The target is an RloB domain-containing protein from Zoogloea sp.

Target sequence: MLIVGEGDAEEAFLKHLKALFVGRTGGIEVKVGNARGKGARNVINHARKQWASIAYDQVAVLLDTDTDWSPEVEKLARDAGIVVLACTPCLETELPILAGKPGPERTPEAKRSFHKAFNTDAHRPALYPDAFPLALLKEHMAARPGGLVSRLIRLMTHTA

Starting minibinder sequence: SYQAAEDRFFAALREARREAPPERVAAFAGRYRSIDGEPDEGLSEEELRRRNREKGRMVDVLRRRIERYLAQ

All structures and outcomes here are computed predictions, and none has been measured in an experiment.

## Arg33 to Val

Q: What happens when Arg33, in the binder's second helix, becomes Val?

A: Predicted affinity rises. Arg33 lies against target Ala52 and Ser53 and hydrogen-bonds to the Ala52 backbone. Val keeps only the packing against Ala52, which suggests that a compact nonpolar contact is enough here. This mutant becomes the reference, the design on which further mutations are made and judged.

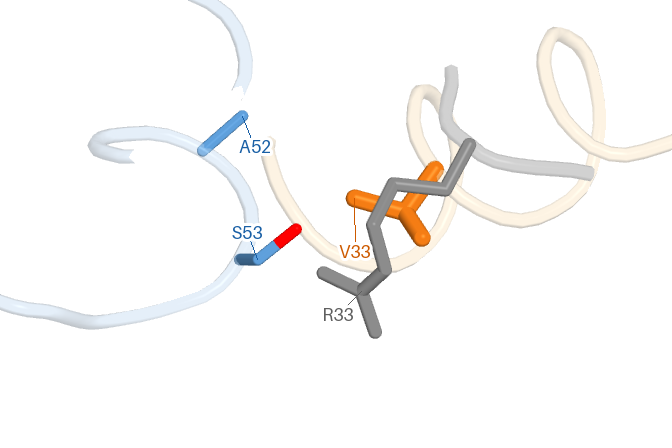
Arg33 to Val, with the old side chain gray, the new one orange, and target Ala52 and Ser53 blue. Throughout, dashed lines are the polar contacts of just the one model drawn; the discussion ignores those that don't recur across predictions.

## Arg51 to Leu

Q: How does Arg51 to Leu, in the binder's third helix, fare?

A: Predicted affinity falls sharply. Binder Arg51 has no consistent contact with the target, yet the mutant cannot be placed reliably in the complex. The contacts do not explain the loss, and Arg stays.

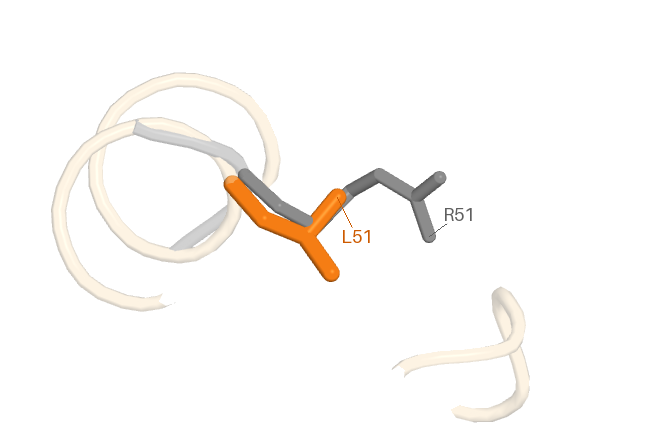
Binder Arg51 to Leu, with no target residue near enough to show.

## Arg17 to Lys

Q: What does Arg17 to Lys do in the binder's first helix?

A: It brings a large fall in predicted affinity. In the reference, Arg17 rests against target Trp51 and hydrogen-bonds to its backbone; with Lys, the binding arrangement becomes uncertain. Lys keeps the charge, so the reach and flat guanidinium group of Arg probably matter.

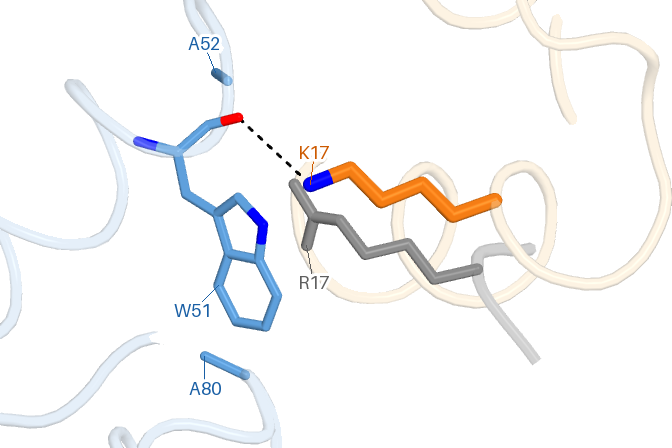
Arg17 to Lys beside target Trp51, Ala52 and Ala80.

## Phe10 to Ala

Q: What if the binder's first-helix Phe10 becomes Ala?

A: Predicted affinity falls steeply. The Phe ring packs against target Arg48 and Lys49, whose long side chains offer nonpolar surface behind their charged tips. Ala is probably too small to cover it, and no dependable complex is predicted.

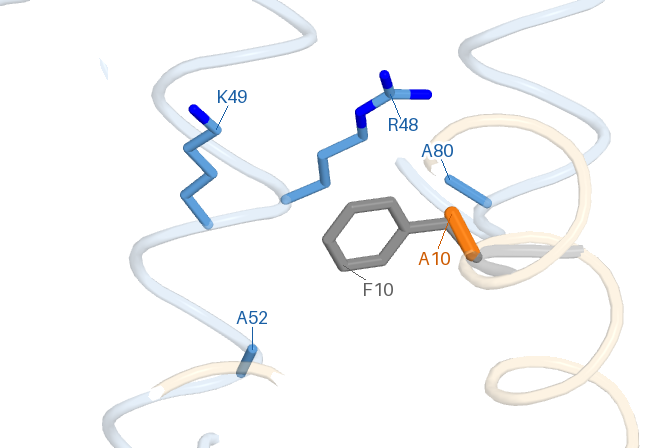
Phe10 to Ala, overlaid on the reference pose, with target Arg48, Lys49, Ala52 and Ala80.

## Ala29 to Phe

Q: How does the binder respond to Ala29 to Phe in its second helix?

A: Its predicted affinity falls a long way. Ala29 sits against target Ala52, while the mutant has no clear placement. Two alanines let helices approach closely, so a ring likely crowds this spot.

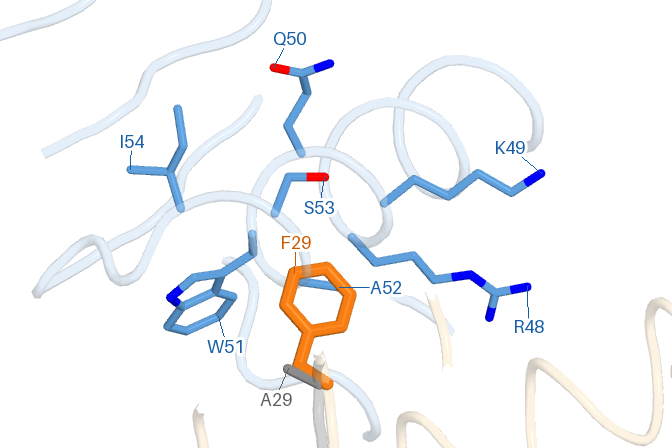
Ala29 to Phe, overlaid on the reference pose, with target residues Arg48 through Ile54.

## Arg31 to Thr

Q: What comes of Arg31 to Thr, also in the binder's second helix?

A: Predicted affinity rises, and the reference now carries Thr31 along with Val33. Neither Arg nor Thr keeps a contact with the target, so the contacts leave this gain unexplained.

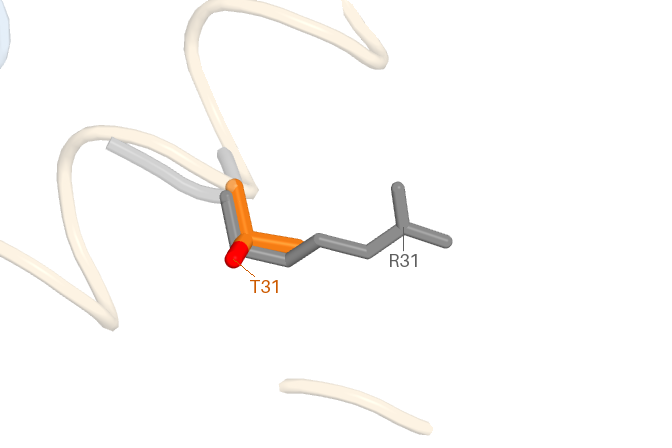
Arg31 to Thr, with no target residue within drawing range.

## Arg17 to Met

Q: What is the effect of changing binder Arg17 to Met?

A: There is a large fall in predicted affinity. Met could in principle pack against target Trp51, but its side chain cannot donate the hydrogen bond that Arg makes to the backbone, and the mutant's position is uncertain. Taken with Lys, this suggests that neither charge nor nonpolar length alone replaces Arg.

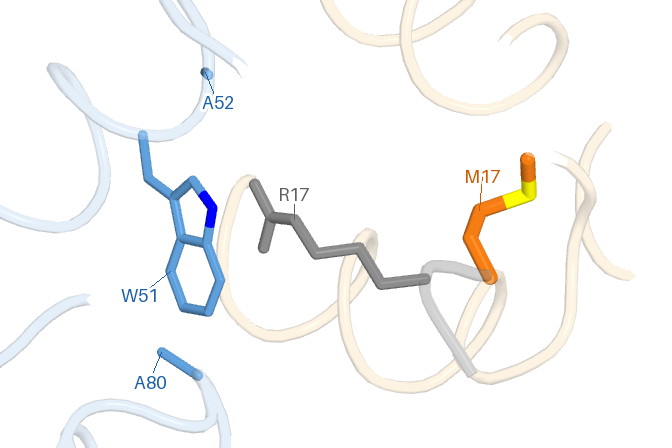
Arg17 to Met, overlaid on the reference pose, with target Trp51, Ala52 and Ala80.

## Asp7 to Glu

Q: How does Asp7 to Glu, in the binder's first helix, turn out?

A: Predicted affinity falls sharply. Asp7 forms salt bridges with target Arg41 and Arg48 and touches Leu76. Glu has the same charge but yields no reliable complex, perhaps because its extra methylene moves the carboxylate out of position between the arginines.

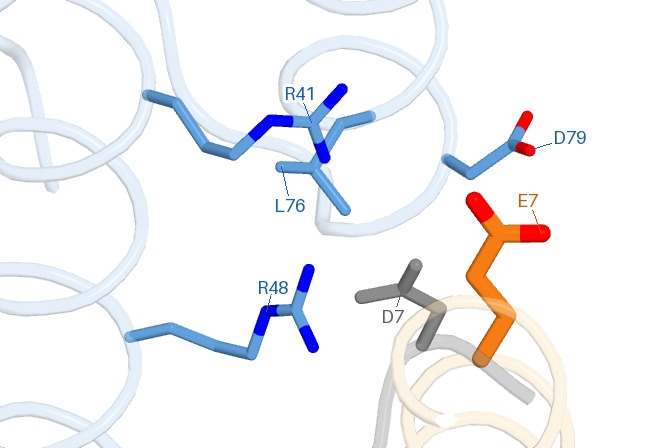
Asp7 to Glu among target Arg41, Arg48, Leu76 and Asp79.

## Asp7 to Phe

Q: And if binder Asp7 becomes Phe?

A: The mutant's predicted affinity falls far below that of the reference. A ring might suit target Leu76, but it cannot form the salt bridges to Arg41 and Arg48, and no clear binding mode emerges. Both mutants at this position point to a need for a short acid.

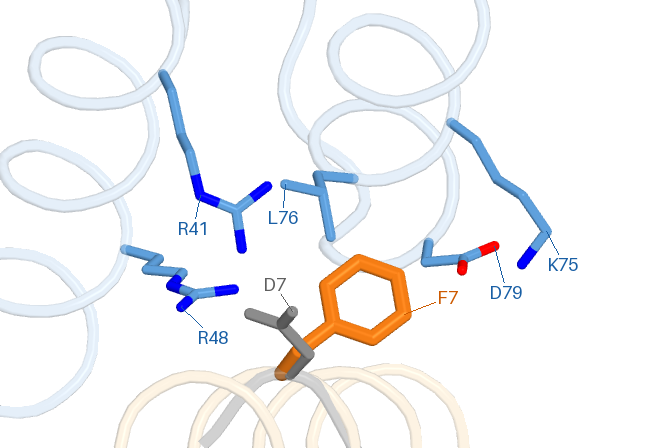
Asp7 to Phe, overlaid on the reference pose, with target Arg41, Arg48, Lys75, Leu76 and Asp79.

## Arg14 to Gly

Q: What follows from Arg14 to Gly in the binder's first helix?

A: Predicted affinity rises sharply. Arg14 lies across target Asp79, Ala80 and Gly81, whereas Gly only grazes the first two, and binder Ala11 now packs against Asp79. Removing the long, charged side chain may let the helix settle more comfortably. Gly14 joins Thr31 and Val33 in the reference.

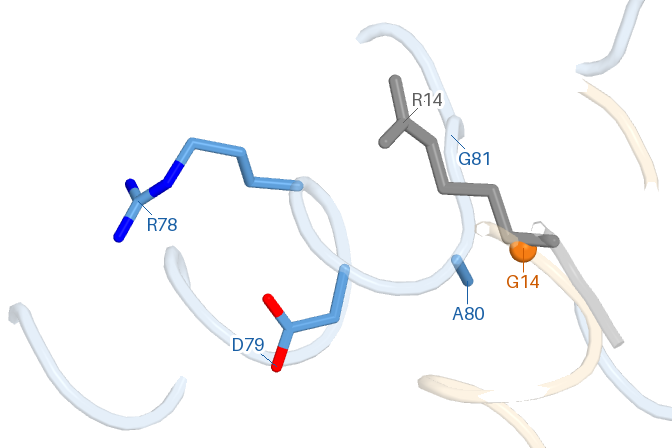
Arg14 to Gly opposite target Arg78, Asp79, Ala80 and Gly81.

## Glu15 to Gln

Q: What does the neighbouring binder mutation, Glu15 to Gln, do?

A: Predicted affinity holds about level, so Glu stays. Either residue only brushes target Asp79, which may be why removing the charge matters little.

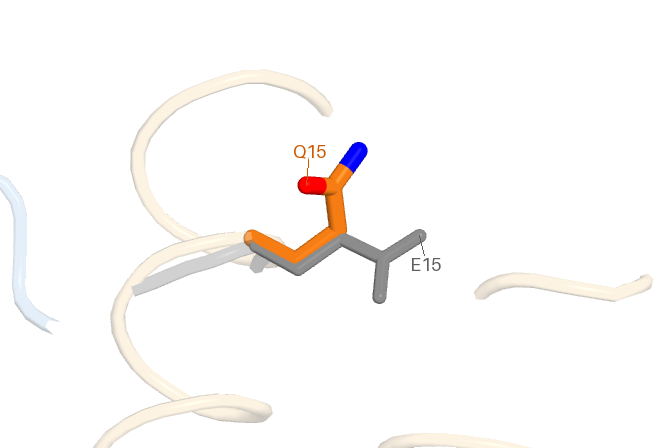
Glu15 to Gln, with no target residue close enough to appear.

## Phe10 to Trp

Q: How does the binder fare when Phe10 becomes Trp?

A: Predicted affinity falls heavily. Phe fits against target Arg48 and Lys49, but the Trp mutant cannot be positioned with confidence. Since Ala also does poorly, the site seems to need a ring of about Phe's size.

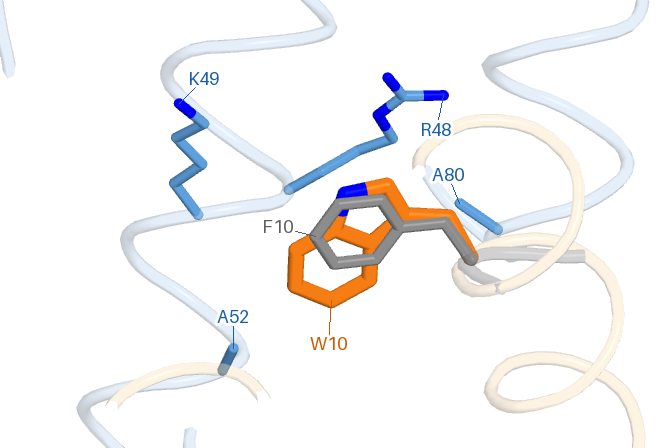
Phe10 to Trp, overlaid on the reference pose, with target Arg48, Lys49, Ala52 and Ala80.

## Glu15 to Arg

Q: What about reversing a charge on the binder with Glu15 to Arg?

A: Predicted affinity is essentially unchanged, and the reference keeps Glu. Arg, like Glu and Gln, hardly reaches target Asp79, so this position appears too peripheral for charge to count.

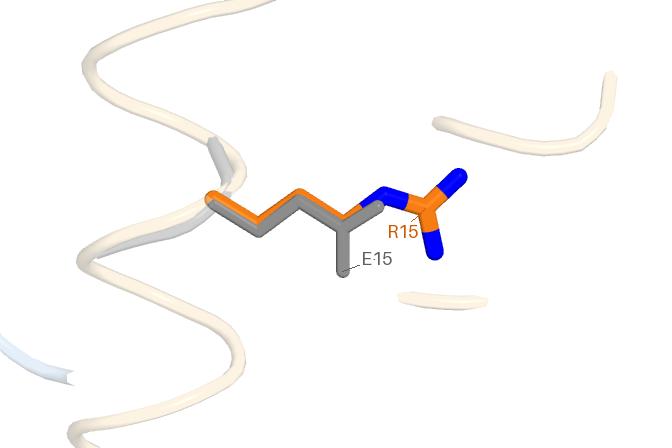
Glu15 to Arg, with no target residue near enough to draw.

## Gln3 to Glu

Q: What happens with Gln3 to Glu, near the start of the binder's first helix?

A: Predicted affinity stays about the same. Gln3 hydrogen-bonds to target Arg41 and packs against it, while Glu makes only a glancing contact. Attraction between opposite charges may offset the lost interactions. Gln is retained.

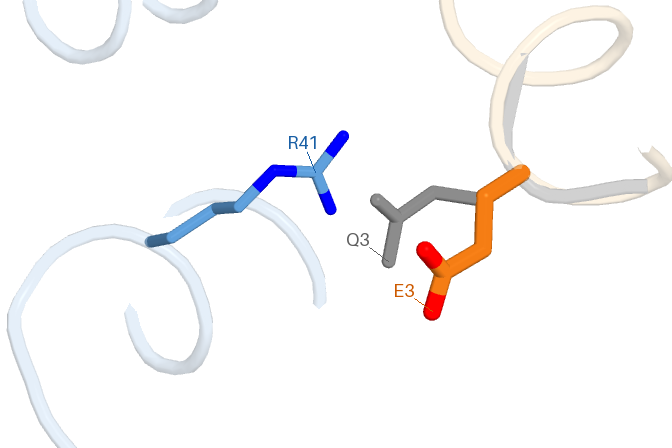
Gln3 to Glu next to target Arg41.

## Gly14 to Val

Q: What results from changing binder Gly14 to Val?

A: Predicted affinity falls steeply. Val packs against target Ala80, which Gly only skims, but contacts elsewhere disappear: binder Gln3 and Ala11 no longer pack against target Arg41 and Asp79, respectively, and binder Arg17 loses its hydrogen bond to target Trp51. Val branches close to the backbone and may push the helix out of alignment.

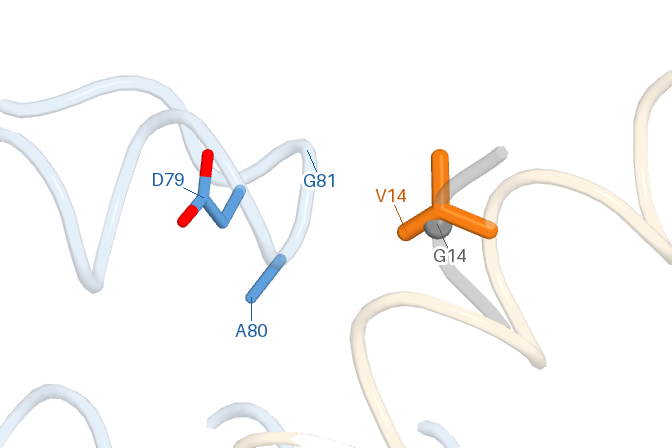
Gly14 to Val facing target Asp79, Ala80 and Gly81.

## Gly14 to His

Q: How does Gly14 to His affect the binder?

A: It leaves predicted affinity roughly where it was, and Gly stays. His lies against target Asp79, Ala80 and Gly81, perhaps making up for the lost packing of binder Gln3 with target Arg41 and binder Ala11 with target Asp79. Size alone therefore cannot explain this position; the branching of Val and the length or charge of Arg are likelier drawbacks.

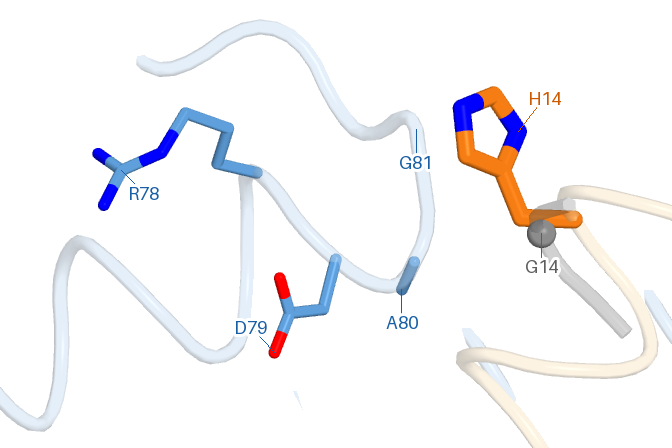
Gly14 to His alongside target Arg78, Asp79, Ala80 and Gly81.

## The best design and what the target favors

The best design combines Arg14 to Gly, Arg31 to Thr and Arg33 to Val, and its predicted affinity is far above that of the start.

Final sequence: SYQAAEDRFFAALGEARREAPPERVAAFAGTYVSIDGEPDEGLSEEELRRRNREKGRMVDVLRRRIERYLAQ

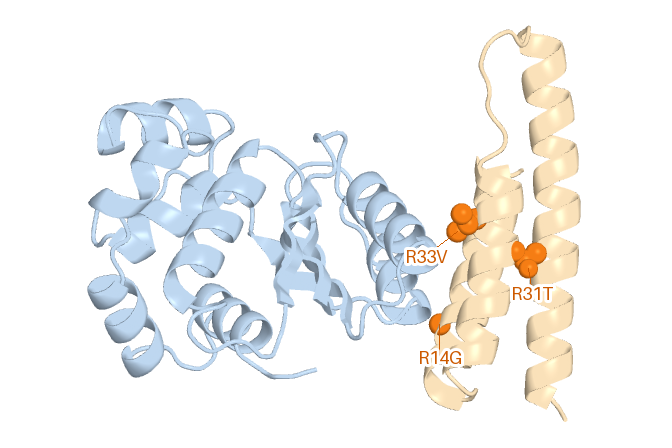
The whole complex, with the target pale blue, the binder pale orange, and side chains that differ from the start as orange spheres.

The predictions favor a binder whose first helix offers a short acid at position 7 for target Arg41 and Arg48, Phe at 10 for target Arg48 and Lys49, and Arg at 17 for target Trp51. Even similar replacements at these positions cost much predicted affinity. Binder Glu6 and Asp36 form salt bridges with target Lys49, and binder Ala11 meets target Asp79, though none of these is varied.

On the second helix, the predictions favor compact nonpolar residues, Ala29 and Val33, around target Ala52, which the untested binder Tyr32 also touches. Binder position 14 does best with Gly or His, position 3 accepts Gln or Glu, and position 15 tolerates either charge or none. The choices to avoid are a bulky ring at 29 and Val or Arg at 14. Away from the interface, the predictions prefer Thr to Arg at binder position 31 and Arg to Leu at 51, for reasons the contacts do not reveal.